The target is a TIGR03067 domain-containing protein from Spirosomataceae.

Target sequence: MQKARIFLFMLLLGMAVGGHTQANQRNKVFVGKWEISIADSPEIKFITNLVRKKGRLTGELTDTRNPAAPKLPITRVEEKGNSMSIFYTSAEKKELTIDLTKVDADNLKGTMYTFDASAKRIK

Starting nanobody, numbered sequentially along the chain: QVQLVEYGGGSVQAGGYLRLSCVASGSILSKSPVGWYRQAPGKERELVASIRSSGKTYYADSVKGRFTISRDNAKNTVYLQMNSLKPEDTAVYYCAAANRQTLYFDYWGQGTQVTVSS

In silico complex, binder last:
Amino acid sequence: MQKARIFLFMLLLGMAVGGHTQANQRNKVFVGKWEISIADSPEIKFITNLVRKKGRLTGELTDTRNPAAPKLPITRVEEKGNSMSIFYTSAEKKELTIDLTKVDADNLKGTMYTFDASAKRIK
Amino acid sequence: QVQLVEYGGGSVQAGGYLRLSCVASGSILSKSPVGWYRQAPGKERELVASIRSSGKTYYADSVKGRFTISRDNAKNTVYLQMNSLKPEDTAVYYCAAANRQTLYFDYWGQGTQVTVSS
Repeated sequence: MQKARIFLFMLLLGMAVGGHTQANQRNKVFVGKWEISIADSPEIKFITNLVRKKGRLTGELTDTRNPAAPKLPITRVEEKGNSMSIFYTSAEKKELTIDLTKVDADNLKGTMYTFDASAKRIK
Repeated sequence: QVQLVEYGGGSVQAGGYLRLSCVASGSILSKSPVGWYRQAPGKERELVASIRSSGKTYYADSVKGRFTISRDNAKNTVYLQMNSLKPEDTAVYYCAAANRQTLYFDYWGQGTQVTVSS
């Protein structure tokens, strides 16, 4: 009876510690500066610095073709595992979405609106 | 300056088929995302199918398995093959193309009527 309770406690502690560590790693997956590229259009790139404020990712998108233009505001970011959806306001004042999935620590792949896109972490 | 023209609309009995074409002026459509939208009377316009620059496709659940979008870059044309048509598919069908500079569907055709009789 005592060995079974100790085993169950250690198992629950291990799952809680593992879950906390896994959640902490997920918290950092998308933080940082990203260059988003549009497939087949190498001139079209956006830069965003995603930061975490009160547990939420936030930032802005800069169109590198016209850096003097107003930045595109990010209204929210939804994270699900190794994927995220960035909701932003386009220059045409429409809410659009960037959907990106982790390829590795420095590379994401997905879409910007209906365009195929990728993202590379930059410094 | 980009003009889109839809062809191939008409009337058909339920269970029938139609093939819509979207022809664009100029060559820019060959790599732009293209979508087919439809609007039934009293309803909002809805995306039916789209094809991305990579060639990857999307279908609304209501048409999945019955409709096929394809692109012929040599003809600067996008097709919507509509099989097993239902009365619920009755609508005006619009071709739309993305503007690569704005990354938005800025170009629209005038639409073609599809009517499916019981």

All structures here are computed, and the effects on binding are estimates drawn from them that have not been tested by experiment.

## Round 1: Positions 98, 100 and 102

The variant with Ala98 to Asp, Arg100 to Gly and Thr102 to Ile, all in the binder's CDR3, is predicted to bind less avidly than the starting design. Originally, Ala98 and Arg100 rest against the target's Phe115, Arg100 hydrogen-bonds to its Ser41 and Ala39 backbone, and Thr102 grazes its Glu92. The variant has no reliable modeled pose. Deleting the arginine side chain and placing a charge beside an aromatic ring are both plausible costs. The starting design remains the current lead.

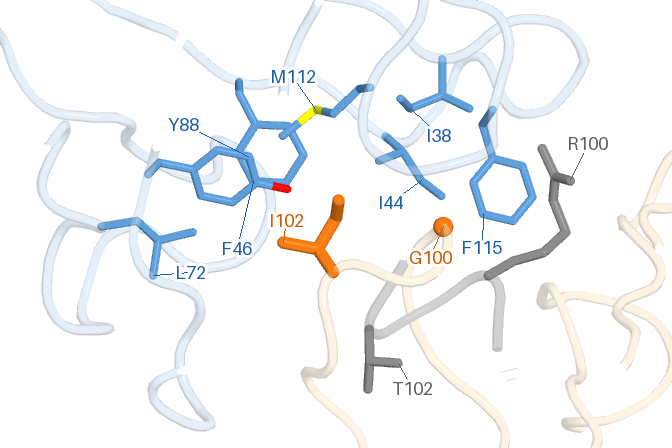
Arg100 to Gly and Thr102 to Ile near the target's Ile38, Ile44 and Phe115, with old side chains gray, new ones orange and target residues blue. These views use one predicted model apiece and draw its polar contacts as dashes; a bond that most other predictions lack is treated as absent in the text.

## Round 2: Positions 53 and 99

As a result of Ser53 to Lys in CDR2 and Asn99 to Ile in CDR3, predicted affinity decreases. Ser53 lies at the fringe of the target's Asp40 and Asp116, and Asn99 only brushes its Phe115. Lysine might seem suited to the aspartates, yet the variant cannot be placed with confidence. Such light contacts do not explain the loss, and neither mutation is kept.

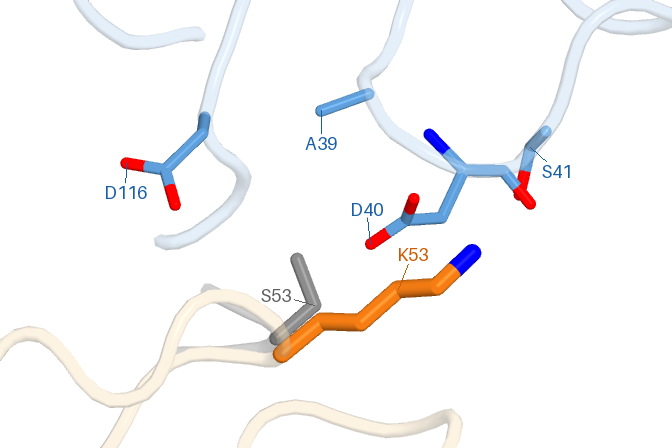
Ser53 to Lys, overlaid on the earlier pose, near the target's Asp40 and Asp116.

## Round 3: Position 104

Should Tyr104 in CDR3 be changed to Leu, recognition of the target is expected to continue essentially unaltered. Like tyrosine, leucine lies against the target's Lys94, Leu96 and Tyr113, and it also reaches Glu92. Meanwhile, the binder's Leu103 loses touch with the target's Ile38 and Ile44. Nonpolar bulk apparently serves here even without a ring, but with no net gain, Tyr104 stays.

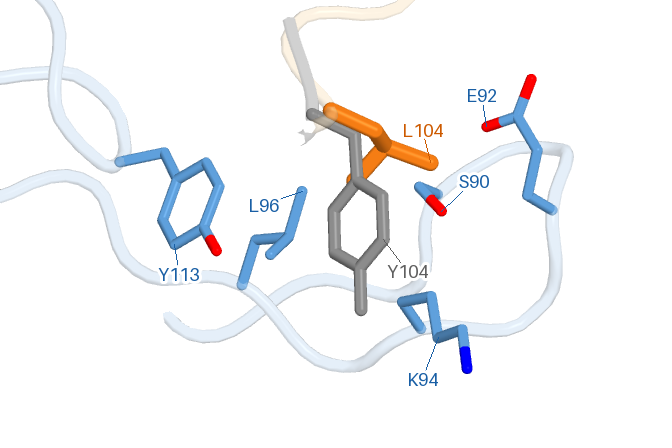
Tyr104 to Leu beside the target's Glu92, Lys94, Leu96 and Tyr113.

## Round 4: Positions 99 and 105

The variant with Asn99 to Ser and Phe105 to Trp, both in CDR3, is predicted to bind more avidly than the current lead. Phe105 lies against the target's Tyr113 and Thr114. Tryptophan keeps the Thr114 contact and hydrogen-bonds to Tyr113, presumably through the ring NH that phenylalanine lacks. Ser99, like asparagine, only skims the target's Phe115.

Elsewhere, the binder's Ser53 gains a hydrogen bond to the target's Asp116, and Arg100 gains contact with its Ile44 and a backbone hydrogen bond to its Arg65. Gln101 loses a bond to that arginine, and Leu103 leaves the isoleucine. Neither mutation is tested alone, and both enter the new lead.

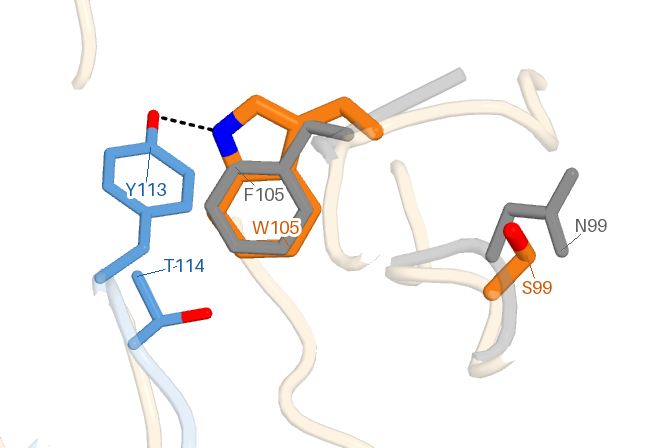
Phe105 to Trp and Asn99 to Ser, with the target's Tyr113 and Thr114.

## Round 5: Position 53

As a result of Ser53 to Arg, predicted affinity falls sharply. In the current lead, this CDR2 serine hydrogen-bonds to the target's Asp116, whereas the variant yields no dependable pose. In this particular setting, a long side chain may be unable to replace the short hydroxyl contact, despite its complementary charge. Serine is retained.

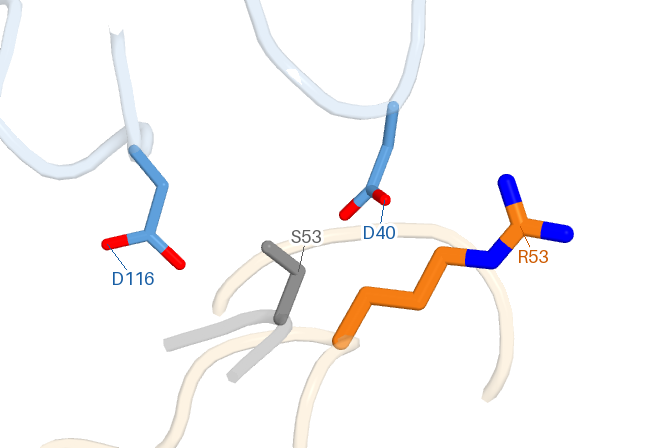
Ser53 to Arg near the target's Asp40 and Asp116.

## Round 6: Positions 100 and 104

Should Arg100 to Trp and Tyr104 to Ile be made together, recognition is expected to deteriorate greatly. Arg100 hydrogen-bonds to the target's Ser41 and leans on its Ile44 and Phe115, while Tyr104 covers its Lys94, Leu96 and Tyr113. No trustworthy complex emerges. The broad indole or the beta-branched isoleucine may fit poorly, but their effects cannot be separated, and both are dropped.

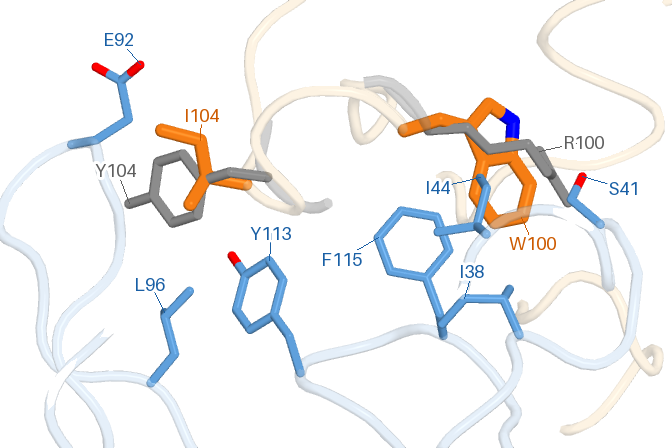
Arg100 to Trp and Tyr104 to Ile among the target's Ser41, Ile44, Leu96, Tyr113 and Phe115.

## Round 7: Positions 33 and 104

The variant with Pro33 to Ile in CDR1 and Tyr104 to Phe is predicted to bind far less avidly than the current lead. Pro33 sits against the target's Thr114 and Phe115, and the variant's placement is uncertain. Phenylalanine removes only a hydroxyl, which Leu104 also lacks, so suspicion falls on losing the compact, rigid proline. This remains an inference, and the lead is unchanged.

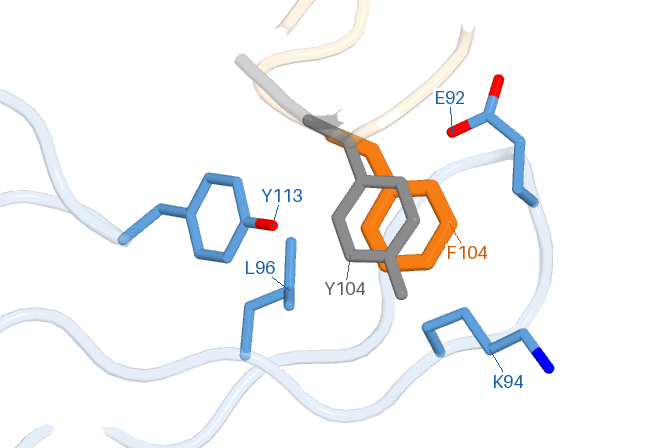
Tyr104 to Phe beside the target's Lys94, Leu96 and Tyr113.

## Round 8: Position 103

As a result of Leu103 to Lys in CDR3, predicted affinity drops steeply. Leucine nestles among the target's Phe46, Met112 and Phe115, and with lysine the model finds no convincing pose. Burying a charge among these nonpolar groups would mean shedding water without gaining a partner, which probably accounts for the loss. Leu103 stays.

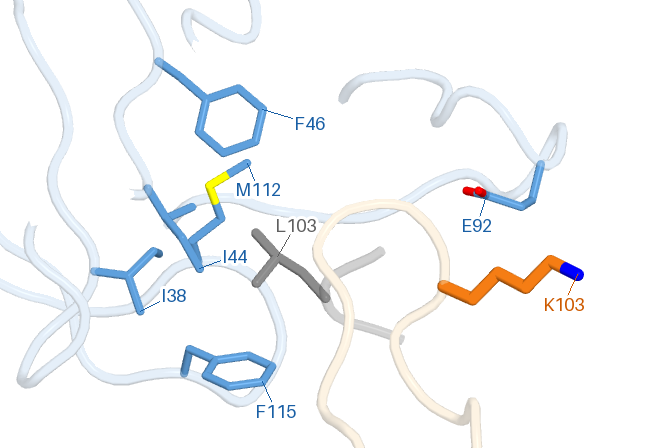
Leu103 to Lys, overlaid on the earlier pose, among the target's Phe46, Met112 and Phe115.

## Round 9: Position 100

Should Arg100 be changed to Tyr, recognition is expected to improve. Tyrosine gives up the hydrogen bond to the target's Ser41 but rests against that residue, keeps Ile44 and Phe115, and adds Ile38. The backbone bond to the target's Arg65 survives, and the binder's Ser53 switches its hydrogen bond from the target's Asp116 to Asp40. A flat ring seems to suit this largely hydrophobic patch better than a flexible, charged chain. Tyr100 joins the lead.

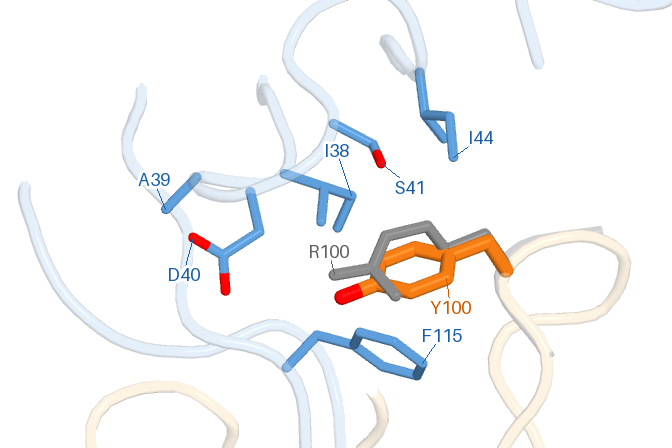
Arg100 to Tyr against the target's Ile38, Ser41, Ile44 and Phe115.

## Round 10: Positions 53 and 99

The variant with Ser53 to Pro and Ser99 to Ile is predicted to bind much less avidly than the current lead. It has no reliable pose. Proline cannot donate serine's hydrogen bond to the target's Asp40 and constrains CDR2. Isoleucine, also present in round 2, may crowd a position that otherwise just brushes the target's Phe115. Either could be responsible, and both serines remain.

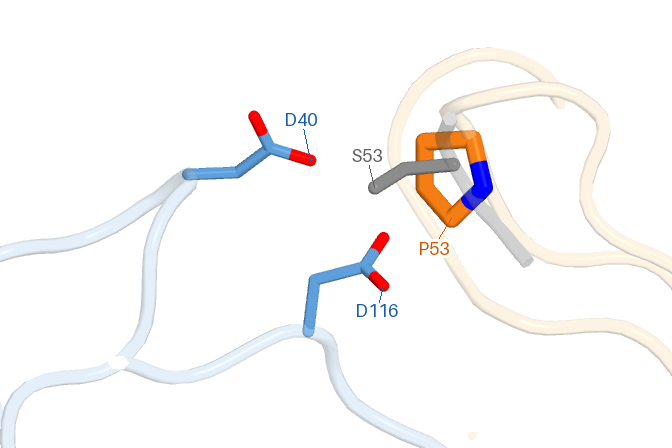
Ser53 to Pro, overlaid on the earlier pose, near the target's Asp40 and Asp116.

## Round 11: Positions 52, 98 and 99

As a result of Arg52 to Lys, Ala98 to Thr and Ser99 to Leu, predicted affinity decreases greatly. Arg52, in CDR2, forms a salt bridge with the target's Asp116 and lies along its Thr111 and Thr114. Lysine preserves the charge but not the flat guanidinium group, while the other mutations add bulk near the target's Phe115. With no credible pose, the cause is unresolved, and none is adopted.

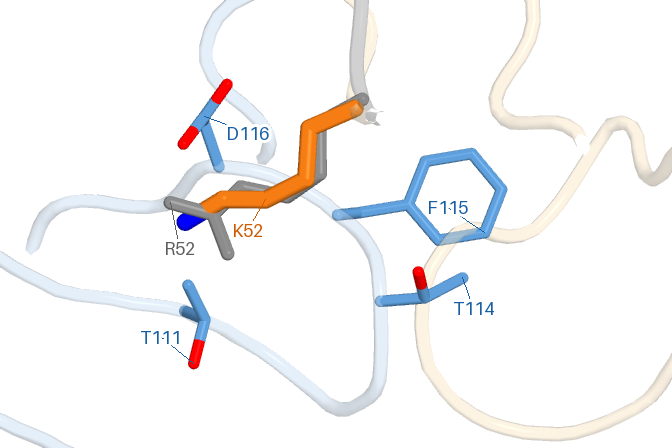
Arg52 to Lys, overlaid on the earlier pose, beside the target's Thr111, Thr114 and Asp116.

## Round 12: Position 53

Should Ser53 be changed to His, recognition is expected to stay about the same. Histidine preserves the hydrogen bond to the target's Asp40 and also presses against it. A larger polar residue evidently fits beside this loop, but the extra contact brings no clear benefit, so the lead keeps serine.

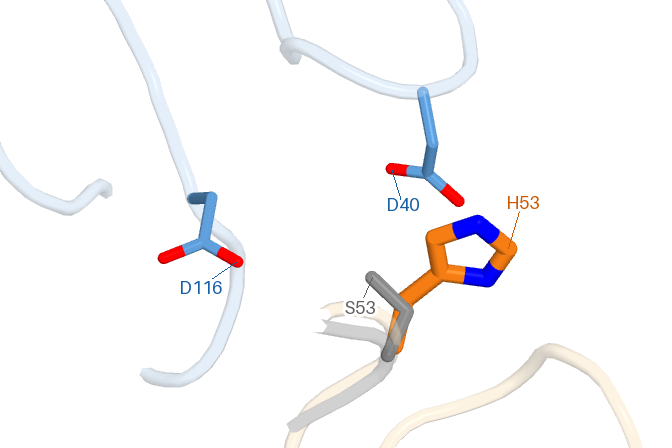
Ser53 to His with the target's Asp40 and Asp116.

## Round 13: Positions 32 and 53

The variant with Ser32 to Asn in CDR1 and Ser53 to Arg is predicted to bind about as well as the current lead. Neither residue at position 32 touches the target consistently. Arg53 trades the hydrogen bond to the target's Asp40 for simple packing against it. The contrast with round 5 suggests that context matters, perhaps because position 53 bonds to a different aspartate once Tyr100 is present. The lead stands.

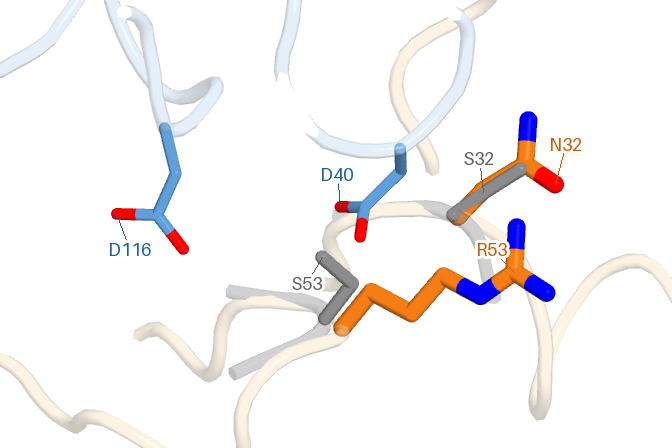
Ser53 to Arg and Ser32 to Asn, with the target's Asp40 and Asp116.

## Round 14: Positions 53 and 58

As a result of Ser53 to Arg and Tyr58 to Asp, both in CDR2, predicted affinity holds roughly steady. Arg53 again lies against the target's Asp40, and position 58 has no lasting target contact before or after. Arginine is thus tolerated without Asn32, which supports a role for the Tyr100 background. Neither mutation is carried forward.

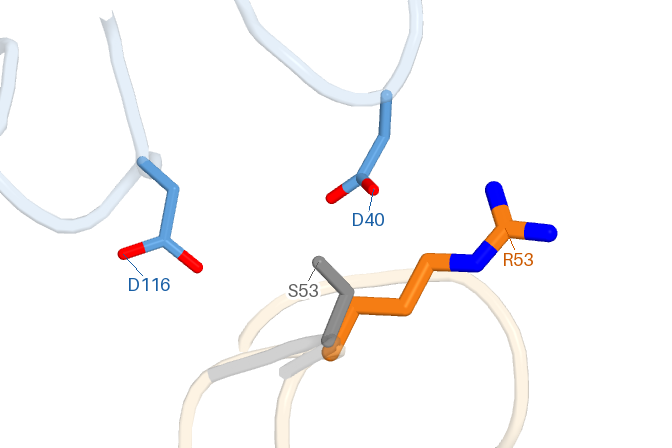
Ser53 to Arg shown with the target's Asp40 and Asp116.

## Round 15: Positions 32, 58 and 101

Should Ser32 to Asn, Tyr58 to Asp and Gln101 to Arg be combined, recognition is expected to improve. Asn32 and Asp58 make no persistent target contact, and Arg101 in CDR3 keeps glutamine's backbone hydrogen bond to the target's Arg65. The contacts therefore do not explain the gain. Loop shape or overall electrostatics may contribute, but no single mutation can be credited. All three pass into the new lead.

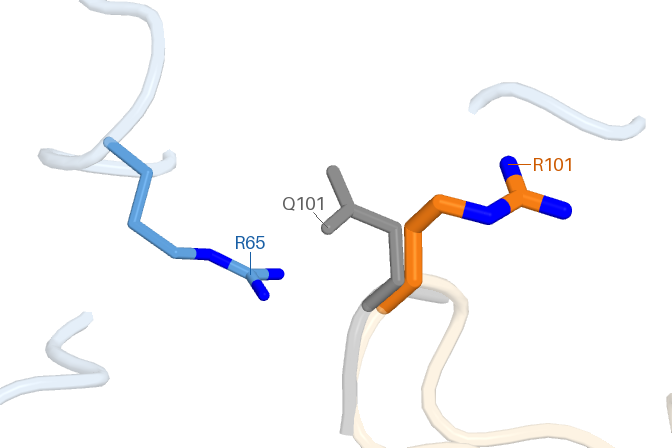
Gln101 to Arg beside the target's Arg65.

## Round 16: Positions 33, 99 and 100

The variant with Pro33 to Ile, Ser99 to Asn and Tyr100 to Arg is predicted to bind far less avidly than the current lead. No well-defined pose results. It surrenders the tyrosine ring on the target's Ile38, Ile44 and Phe115, along with the proline against its Thr114 and Phe115. Since Asn99 and Arg100 permit a pose in the starting design, Ile33 is again suspect, though never isolated. The lead is retained.

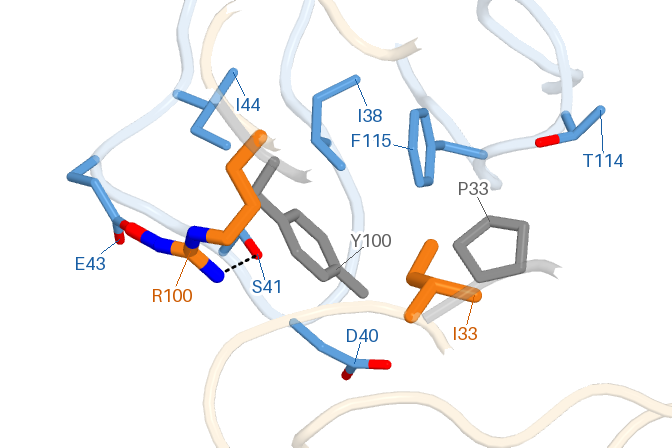
Tyr100 to Arg and Pro33 to Ile near the target's Ile38, Ile44, Thr114 and Phe115.

## Round 17: Positions 104 and 105

As a result of Tyr104 to Gly and Trp105 to Phe, predicted affinity declines markedly. Glycine abandons the target's Lys94 and Leu96 and scarcely reaches its Tyr113. Phe105 still lies on the target's Tyr113 and Thr114 but loses the hydrogen bond, and the binder's Arg52 slips off the target's Thr111 and Thr114. Lost packing and lost bonding probably both contribute, and neither mutation is kept.

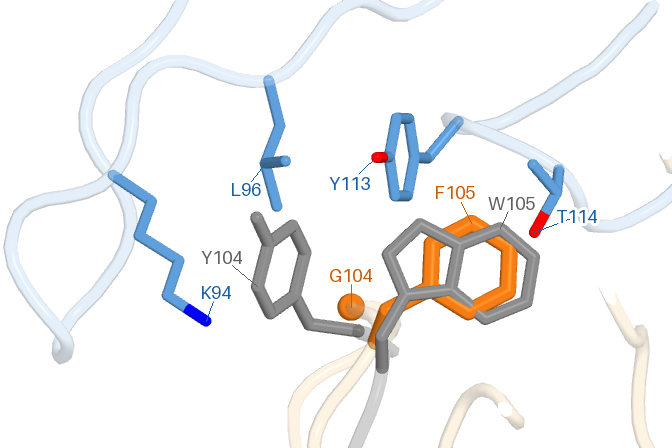
Tyr104 to Gly and Trp105 to Phe with the target's Lys94, Leu96, Tyr113 and Thr114.

## Round 18: Positions 52 and 54

Should Arg52 to His and Ser54 to Val be made in CDR2, recognition is expected to deteriorate severely. The shorter, mostly neutral histidine touches the target's Thr114 but loses Thr111 and the salt bridge to Asp116. Valine meets that aspartate without serine's hydrogen bond, and the binder's Ser53 releases the target's Asp40. Depriving these carboxylates of polar partners is the likely cost, so the lead is unchanged.

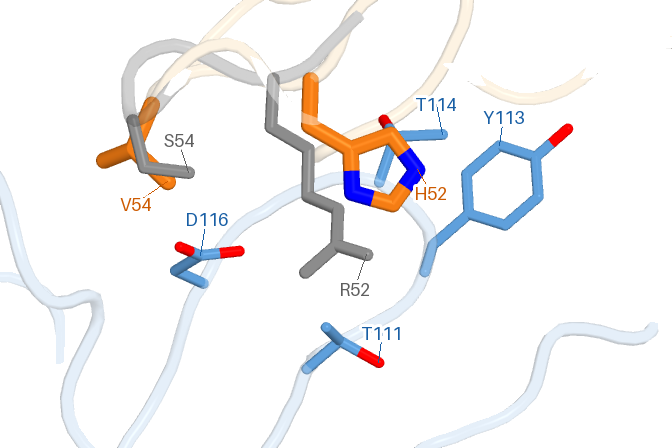
Arg52 to His and Ser54 to Val beside the target's Thr111, Thr114 and Asp116.

## The resulting design

The best design comes from round 15 and carries Ser32 to Asn, Tyr58 to Asp, Asn99 to Ser, Arg100 to Tyr, Gln101 to Arg and Phe105 to Trp. It has a confidently modeled interface and is predicted to bind far better than the starting nanobody.

Final sequence: QVQLVEYGGGSVQAGGYLRLSCVASGSILSKNPVGWYRQAPGKERELVASIRSSGKTDYADSVKGRFTISRDNAKNTVYLQMNSLKPEDTAVYYCAAASYRTLYWDYWGQGTQVTVSS

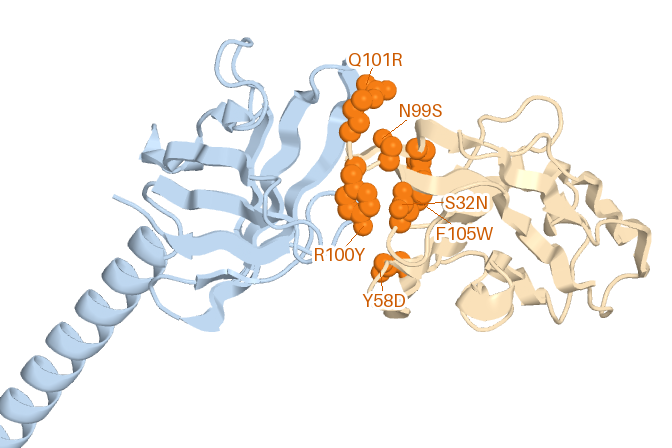
The final complex, with the target pale blue, the binder pale orange and side chains that differ from the start as orange spheres.

The predictions favor a binder that covers the target's hydrophobic surface around Phe115 with CDR3. They favor tyrosine at binder position 100 against the target's Ile38 and Ile44, and leucine at 103 against its Phe46 and Met112. Tyrosine or leucine at 104 covers the target's Lys94, Leu96 and Tyr113, while tryptophan at 105 both packs and hydrogen-bonds against that tyrosine. The binder's Pro33 and Ala98 complete the contact with the target's Phe115.

At the acidic edge, the models favor Arg52 and Ser54 as polar partners for the target's Asp116, with Lys31 and Ser53 engaging its Asp40. Histidine or arginine at 53 is tolerated alongside Tyr100 but adds no predicted advantage.

The clearest things to avoid are lysine at 103 and stripping the polar partners from the target's Asp116. Replacing Pro33, adding bulk at 98 or 99, and placing glycine at 100 or 104 also accompany weaker predicted binding, although each is seen only in combination with other mutations.